Designing a nanobody against trehalose 6-phosphate phosphatase

An acidic aspartate stands beside a helical patch of alanine and valine on the target, trehalose 6-phosphate phosphatase from Corynebacterium. The binder is a 126-residue nanobody, and numbering is sequential along each chain. All structures and binding effects here are inferred by computation, not observed.

Target sequence: MITDLARAASLLVVTDFDGTLAPLDPDPQAVIAHPDALTALRTLAALPGTEVVVLSGRHLDGLRAVCPLRDPVVLVGSHGAEPSDGAVVLDDESLAYLNHIEAELEAIAAAVPLAYVEVKPYQRVLHVAALAQQDPARADELLARAHKLDTGGRPVTPGSNIVEFSAVDVTKGDWVARRKVGVDATVFVGDDVTDESVFPVLGSRDLGVKVGGGPTGADHTVADVEAVAALFVSLAAARQQFFRD

Starting binder: EVQLVESGGGLVQAGDSLRLSCTASGRTSSSYAMAWFRQAPGKEREFVSVIFTFLDFTDYADSVRGRFSISADSAKNTVYLQMNSLKPEDTAVYYCAVMTFYLDPDYRGAEAYNHWGQGTQVTVSS

Structure prediction before any mutation:
Amino acid sequence: MITDLARAASLLVVTDFDGTLAPLDPDPQAVIAHPDALTALRTLAALPGTEVVVLSGRHLDGLRAVCPLRDPVVLVGSHGAEPSDGAVVLDDESLAYLNHIEAELEAIAAAVPLAYVEVKPYQRVLHVAALAQQDPARADELLARAHKLDTGGRPVTPGSNIVEFSAVDVTKGDWVARRKVGVDATVFVGDDVTDESVFPVLGSRDLGVKVGGGPTGADHTVADVEAVAALFVSLAAARQQFFRD
Amino acid sequence: EVQLVESGGGLVQAGDSLRLSCTASGRTSSSYAMAWFRQAPGKEREFVSVIFTFLDFTDYADSVRGRFSISADSAKNTVYLQMNSLKPEDTAVYYCAVMTFYLDPDYRGAEAYNHWGQGTQVTVSS
């Protein structure tokens, strides 16, 4: 299993960040990636025919703030829409949609200083967490108004005291499916529902790993971030040896 | 601190078999790998075999490949070295070693390992 992957002429290693390389933290800016996983990923990325990608739902600047990996490790934010080596270009209709959503969300937040709109390259996000601490009924009202906006079928992602509107319908699975073309073997490791889009696109020579319990489309499961680190250390060691032999 | 205790050494004749054991105890955090090294009189400590504890990855020095077999029992925190078809050249003190964090060194090098046992003597007579 690991031995077969380690001997692939070309290997793509794709990993989520939060809950996979770094334990989840109530403060999303306080997350710390497992240092042995980082070392293993850097080792892998330096080997011949080996590409390492951190594929995250965080927007790219937010990912860079918490993930210390750099070139040759590739960082991809916004569920695949925001690669460090080339961004999705929005057409006029998509830009008009984002401007419209932004204006609507600003109007919803206008009368409430504790609510605000976050502007990302491909999304607009209504935040009501601070409001919810003081007036949870009012926070729910703002989220309900946001959920009534006309999106034309574009993605809407609810979260804890947020709602995110996206101009692009790109999944982690879509990104992996495109990037793995021509690659002999692909490894994907992830812990969240957004990572579940990847497992169906993996083939018989590929490895999909779910972190934590629960139903999954992955063929394999590991318990936690420590086990992810051990997986990457073992893969790095085996692939280093393959190139020495 | 992790403590490693080797056992199973002894005096045997060429062609015989021995099984070494190494048991980890103390503060037993996760380990990435457990390895055997050996040191013959007047020689440098050399790599014998390694097992990565979470995965089915093992490796061996060329001089022992096909004769020695490494295995682990996670429930007992123990790694074993089955040594078959022993030769007088296998005479050495055998050391168990553990990798508890990853420093990106070659795992065949002693510098990859953070904790070491005291060693057990293996003597193979002609």

That aspartate, target Asp36, hydrogen-bonds to binder Tyr32 in CDR1 and to the backbone of binder Tyr102 in CDR3. The binder's CDR2 supplies hydrophobic contacts, while its Asp106 and Tyr107 reach target Arg244 and Gln241, respectively. Each step changes the template, meaning the best design so far, and is compared with it.

Step 1. Might the L55Y variant be expected to bind the target more poorly?

Result: Yes, far poorer binding is expected. Binder Leu55 in CDR2 rests against target Ile2 and Ser234. A larger, more polar tyrosine may not fit there, but the variant cannot be placed reliably enough to tell.

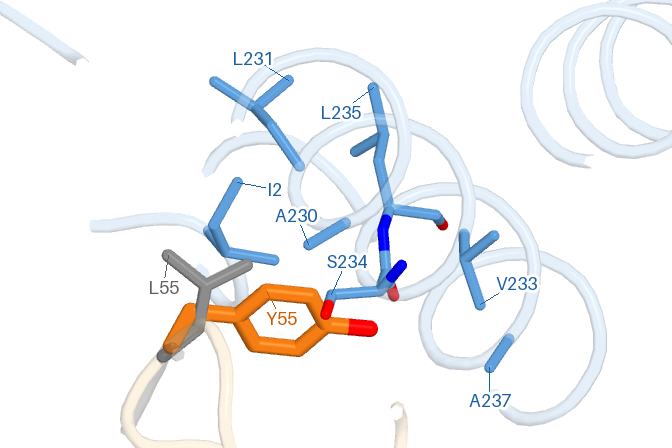
L55Y overlaid on the template's pose near target Ile2 and Ser234, with the old side chain gray, the new one orange and target residues blue. Here and below, any dashes link polar atoms that lie close in one sampled model; the description keeps to bonds found in a majority of the models.

Step 2. How would you characterise the impact of Y32R/F101K on the bound state?

Result: The modelled bound state is strongly destabilised. In the template, binder Tyr32 covers target Asp36, Ala230 and Val233, while Phe101 in CDR3 only grazes the aspartate. Positive charges might seem suited to that acid, yet no dependable binding arrangement emerges. This step cannot separate the two changes.

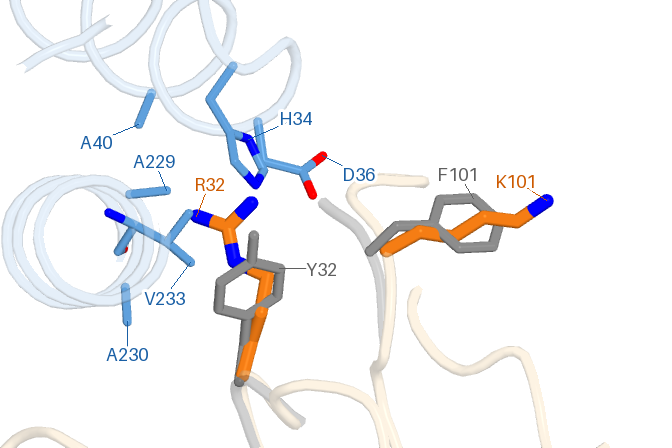
Y32R/F101K overlaid on the template's pose near target Asp36, Ala230 and Val233.

Step 3. If Y32K went into the binder, would the complex be more or less stable?

Result: Much less stable, by prediction, and its geometry becomes uncertain. Lysine could in principle pair with target Asp36, but probably cannot replace the ring's packing against target Ala230 and Val233.

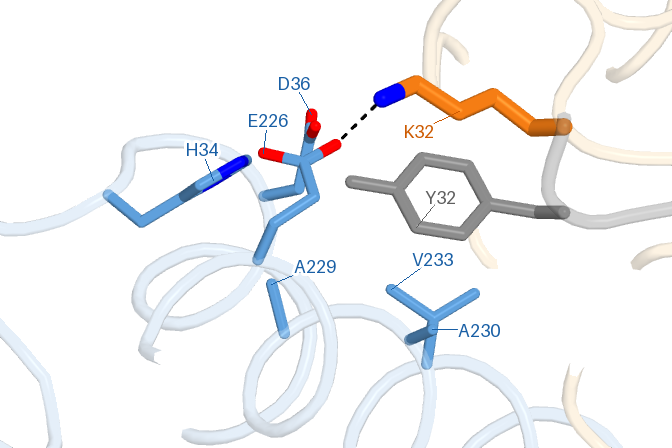
Y32K with target Asp36, Ala230 and Val233.

Step 4. True or false: compared with the template, D56T/D106R alters binding very little.

Result: False; predicted binding deteriorates sharply, leaving no trustworthy placement. Binder Asp56 in CDR2 has no lasting target contact, whereas Asp106 in CDR3 forms a salt bridge with target Arg244. Facing one arginine with another is a plausible cause, although neither change is tested alone.

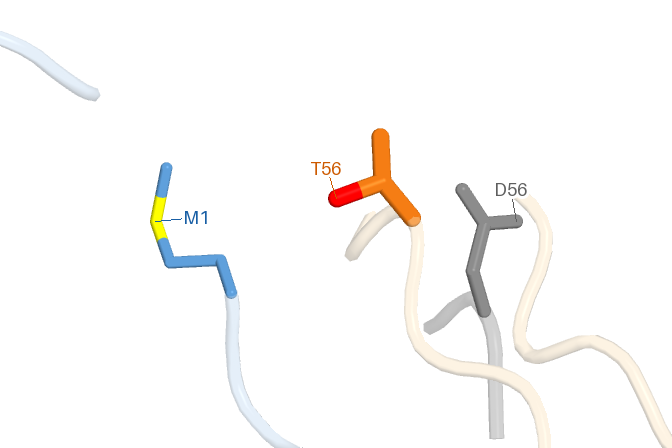
D56T with target Met1.

Step 5. What does F54H do to the binder's affinity?

Result: Predicted affinity decreases. Phe54 in CDR2 leans on target Ala230, but the smaller, more polar histidine finds no regular partner. New contacts from binder Pro105 to target Gln240 and binder Arg108 to target Gln241 apparently do not compensate.

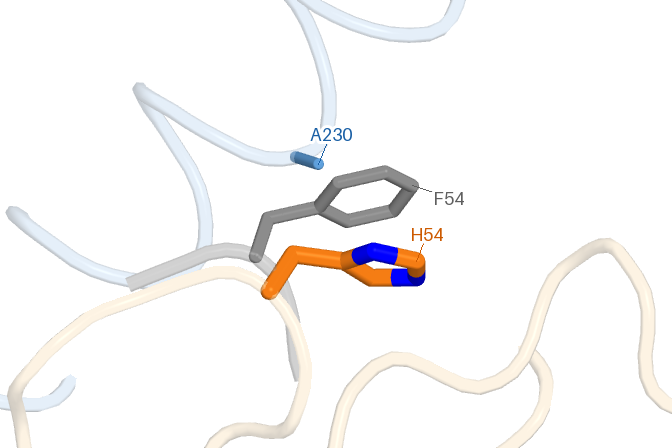
F54H with target Ala230.

Step 6. Is binding preserved, improved or reduced following Y32M?

Result: Greatly reduced in the prediction, which gives no clear binding mode. Methionine is hydrophobic but lacks tyrosine's ring and hydroxyl. Together with Y32K, this suggests that the position needs aromatic packing, the hydrogen bond to target Asp36, or both.

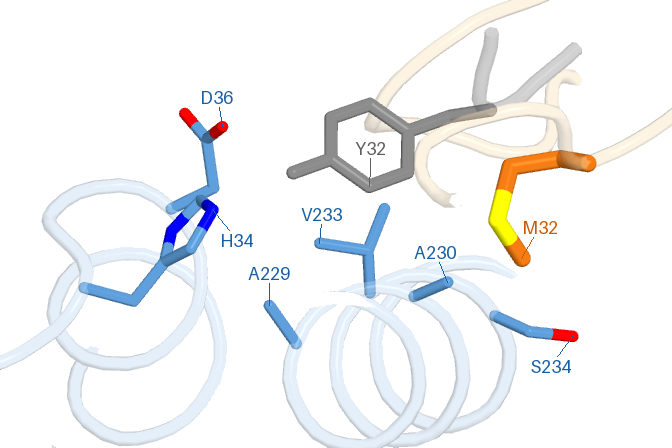
Y32M with target Asp36, Ala230 and Val233.

Step 7. Might the R108G variant be expected to bind more poorly?

Result: No; it is expected to bind better. Arg108 in CDR3 only brushes target Gln241, and glycine makes no consistent contact. Target Arg244 trades its salt bridge with binder Asp106 for one with binder Asp59, and gains a hydrogen bond to binder Tyr107. Removing bulk and positive charge may permit this rearrangement. R108G enters the template.

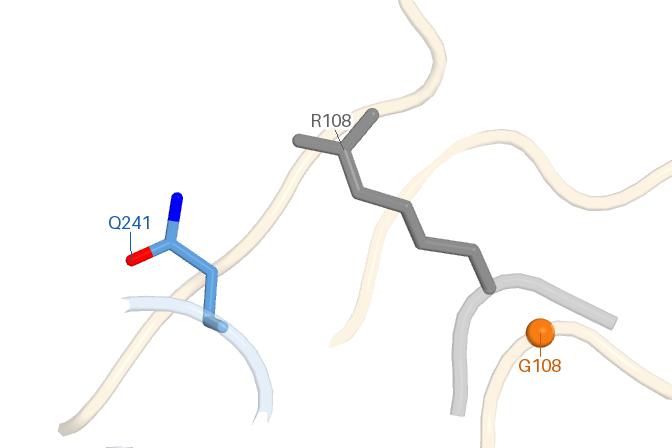
R108G with target Gln241.

Step 8. How would you characterise the impact of F57W/P105D on the bound state?

Result: The computed bound state is severely destabilised, with no reliable orientation. In the template, Phe57 in CDR2 lies against target Ala237, Ala238 and Gln241, and Pro105 in CDR3 against target Thr43. The bigger ring, the new charge or both could be responsible.

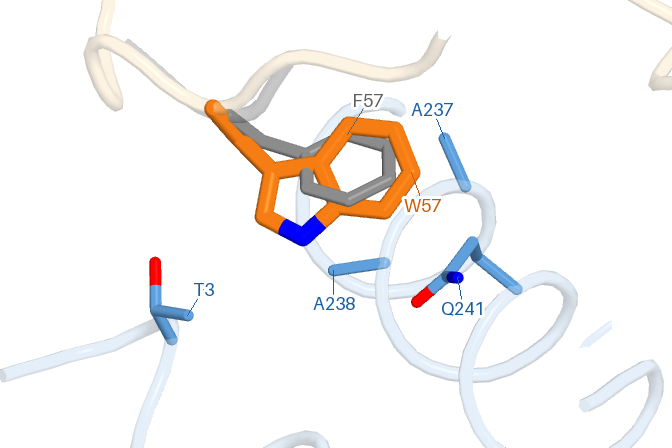
F57W overlaid on the template's pose near target Ala237, Ala238 and Gln241.

Step 9. With P105E in the binder, would the complex be more or less stable?

Result: It is predicted to be far less stable. Glutamate replaces the proline touching target Thr43, and its own contacts cannot be established. Another acid between binder Asp104 and Asp106 may disturb the loop, which would also fit step 8.

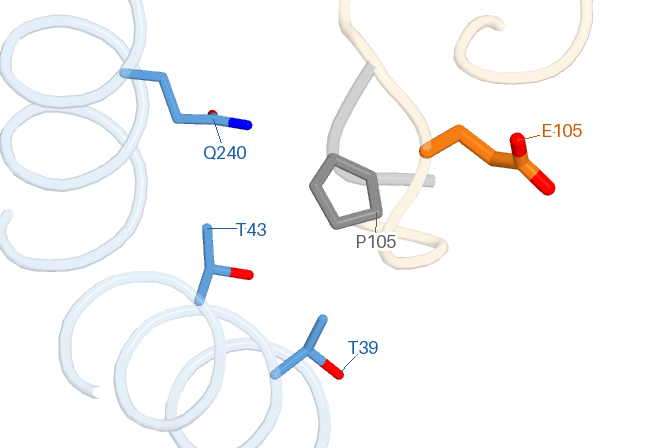
P105E overlaid on the template's pose near target Thr39, Thr43 and Gln240.

Step 10. True or false: P105L makes little difference to binding.

Result: False; predicted binding improves. Leucine gives up proline's contact with target Thr43 and finds no steady replacement, so the benefit seems indirect, perhaps from a loop freed of proline's constraint without added charge. Binder Phe54 shifts from target Ala230 to Ile2, binder Leu55 reaches target Met1, and binder Tyr102 hydrogen-bonds to target Gln240. Binder Phe57 loses target Ala237 and Gln241. P105L joins the template.

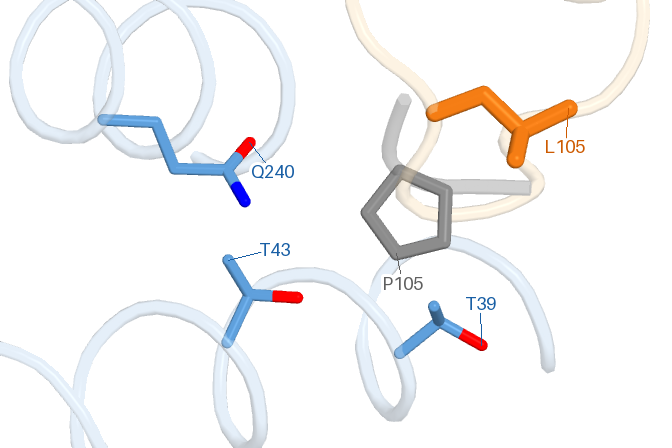
P105L with target Thr39, Thr43 and Gln240.

Step 11. How does F57Y/F101K affect affinity?

Result: Computed affinity increases. Binder Tyr57 sits against target Ile2 and Ala238 as phenylalanine does, and binder Lys101, like its predecessor, only skims target Asp36. Binder Phe54 gains contact with target Leu207. These contacts do not reveal which change helps, and both are carried forward.

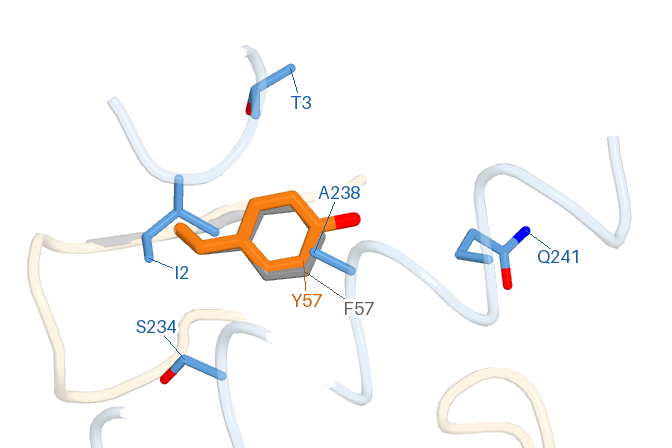
F57Y with target Ile2, Ala238 and Gln241.

Step 12. Might the F54I/Y107A variant be expected to bind more poorly?

Result: Yes, poorer binding is expected. Binder Phe54 now nestles among target Ile2, Leu207, Val222 and Leu231; isoleucine instead meets target Ala230 and Leu231, with a backbone hydrogen bond to target Ser234. Binder Leu55 loses target Met1. In CDR3, alanine appears too short to keep Tyr107's contacts with target Ala237 and Gln241. This step alone cannot apportion the loss.

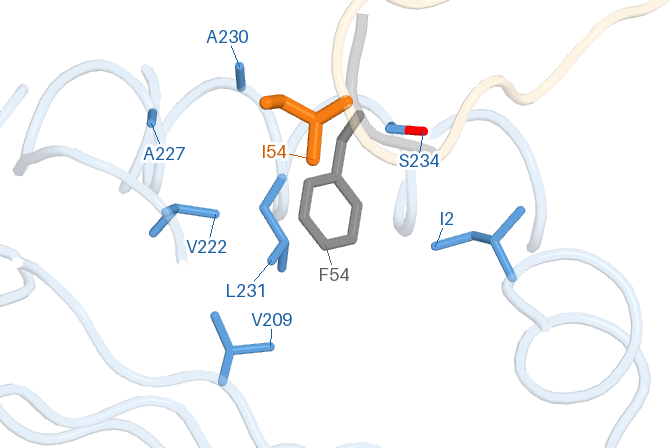
F54I with target Ile2, Ala230, Leu231 and Ser234.

Step 13. What impact does L103D have on the bound state?

Result: Its predicted stability is essentially unaltered. Leu103 in CDR3 has no persistent target contact, and aspartate scarcely reaches target Thr39, suggesting a peripheral position. Binder Phe52 loses target Val233 without evident cost. The template keeps leucine.

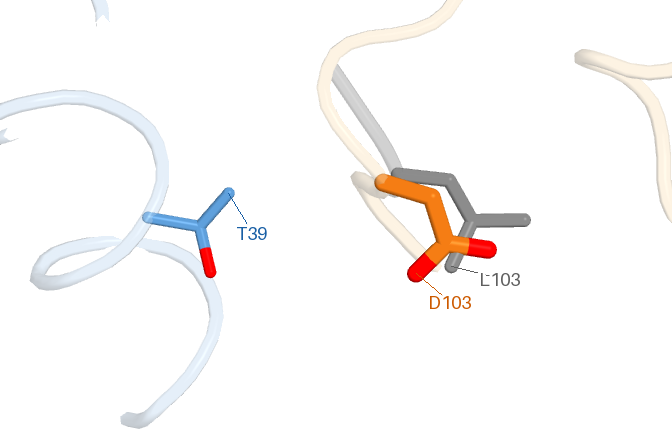
L103D with target Thr39.

Step 14. If F54I alone went into the binder, would the complex be more or less stable?

Result: About equally stable, as modelled. Isoleucine makes the same contacts as in step 12, and binder Leu55 again loses target Met1. This alternative hydrophobic fit seems adequate, which points to Y107A as the costly change in that pair. The template retains Phe54.

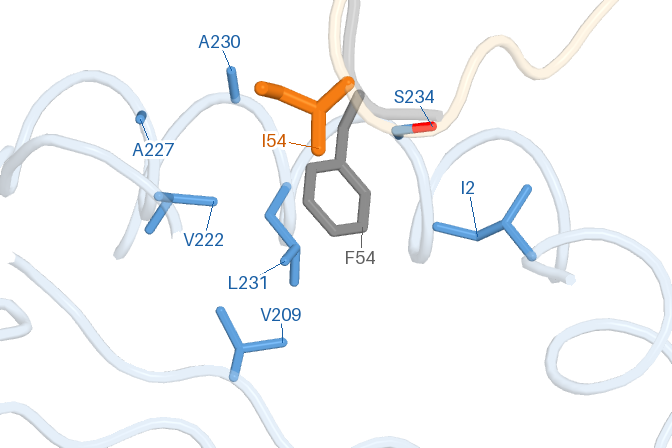
F54I with target Val222, Ala230, Leu231 and Ser234.

Step 15. True or false: G108T alters binding very little.

Result: True, according to the prediction. Unlike glycine, threonine lightly touches target Gln241, while binder Phe52 loses target Val233. Glycine's flexibility thus seems unnecessary, and step 7 may owe more to removing arginine. Gly108 stays in the template.

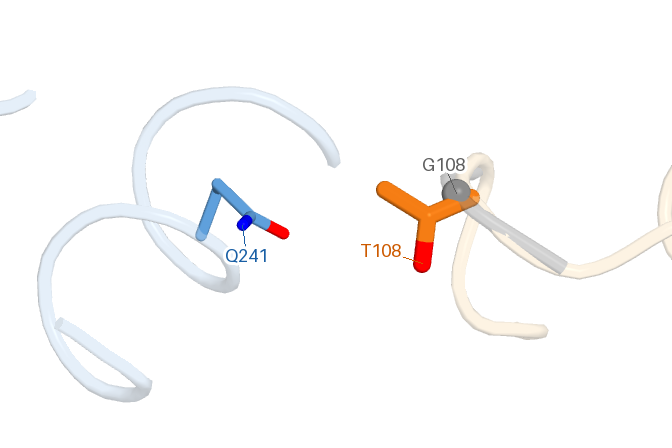
G108T with target Gln241.

Step 16. Is binding preserved, improved or reduced following Y57H?

Result: Predicted binding is reduced. Histidine keeps target Ala238 and hydrogen-bonds to target Gln241, but loses target Ile2. Binder Asp59 also bonds to Gln241, and the binder's Phe54 backbone to target Ser234. However, binder Phe54, Asp106 and Tyr107 stop packing against target Leu207, Arg244 and Gln241, respectively. The lost packing seems to outweigh the new hydrogen bonds, and the template keeps Tyr57.

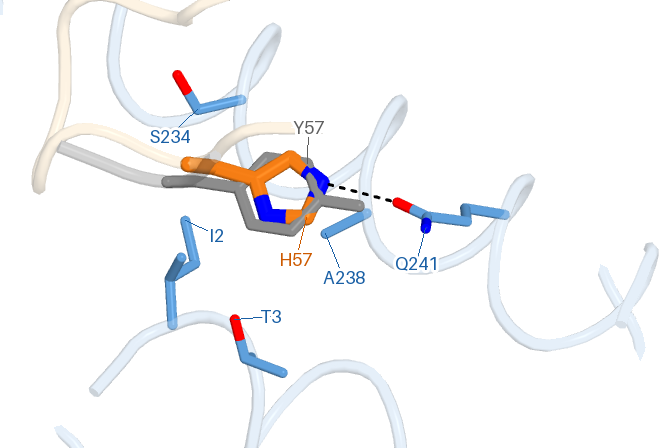
Y57H with target Ile2, Ala238 and Gln241.

The best design overall carries F57Y/F101K/P105L/R108G. It is predicted to bind far better than the start, through a confidently modelled interface.

Final binder: EVQLVESGGGLVQAGDSLRLSCTASGRTSSSYAMAWFRQAPGKEREFVSVIFTFLDYTDYADSVRGRFSISADSAKNTVYLQMNSLKPEDTAVYYCAVMTKYLDLDYGGAEAYNHWGQGTQVTVSS

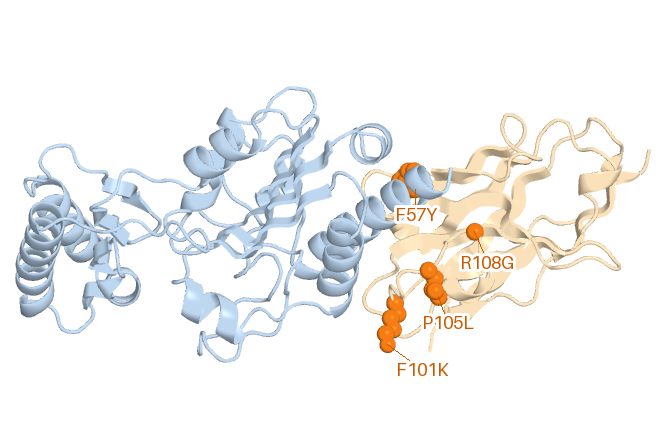
The final complex, with the target pale blue, the binder pale orange and side chains differing from the start as orange spheres.

For this target, the predictions favor aromatic and hydrophobic side chains across the helical surface. Binder Tyr32 and Tyr102 both engage target Asp36 and Val233, and binder Tyr107 covers target Ala237 and Gln241. Around target Ile2, Leu231 and Ala238, CDR2 fares best with phenylalanine or isoleucine at 54, leucine at 55, and tyrosine or phenylalanine at 57.

Polar contacts complete the final model: binder Ser30 with target Glu226, binder Asp104 with target Thr43 and Gln240, and binder Asp106, once more, with target Arg244. In CDR3, the predictions also favor leucine at 105 and a small neutral residue at 108, though neither needs to grip the target. They argue against replacing binder Tyr32 with a flexible chain, and against histidine at 54 or 57, tyrosine at 55 and an acid at 105. Shrinking binder Tyr107 and, less certainly, reversing the charge of binder Asp106 also look unfavorable.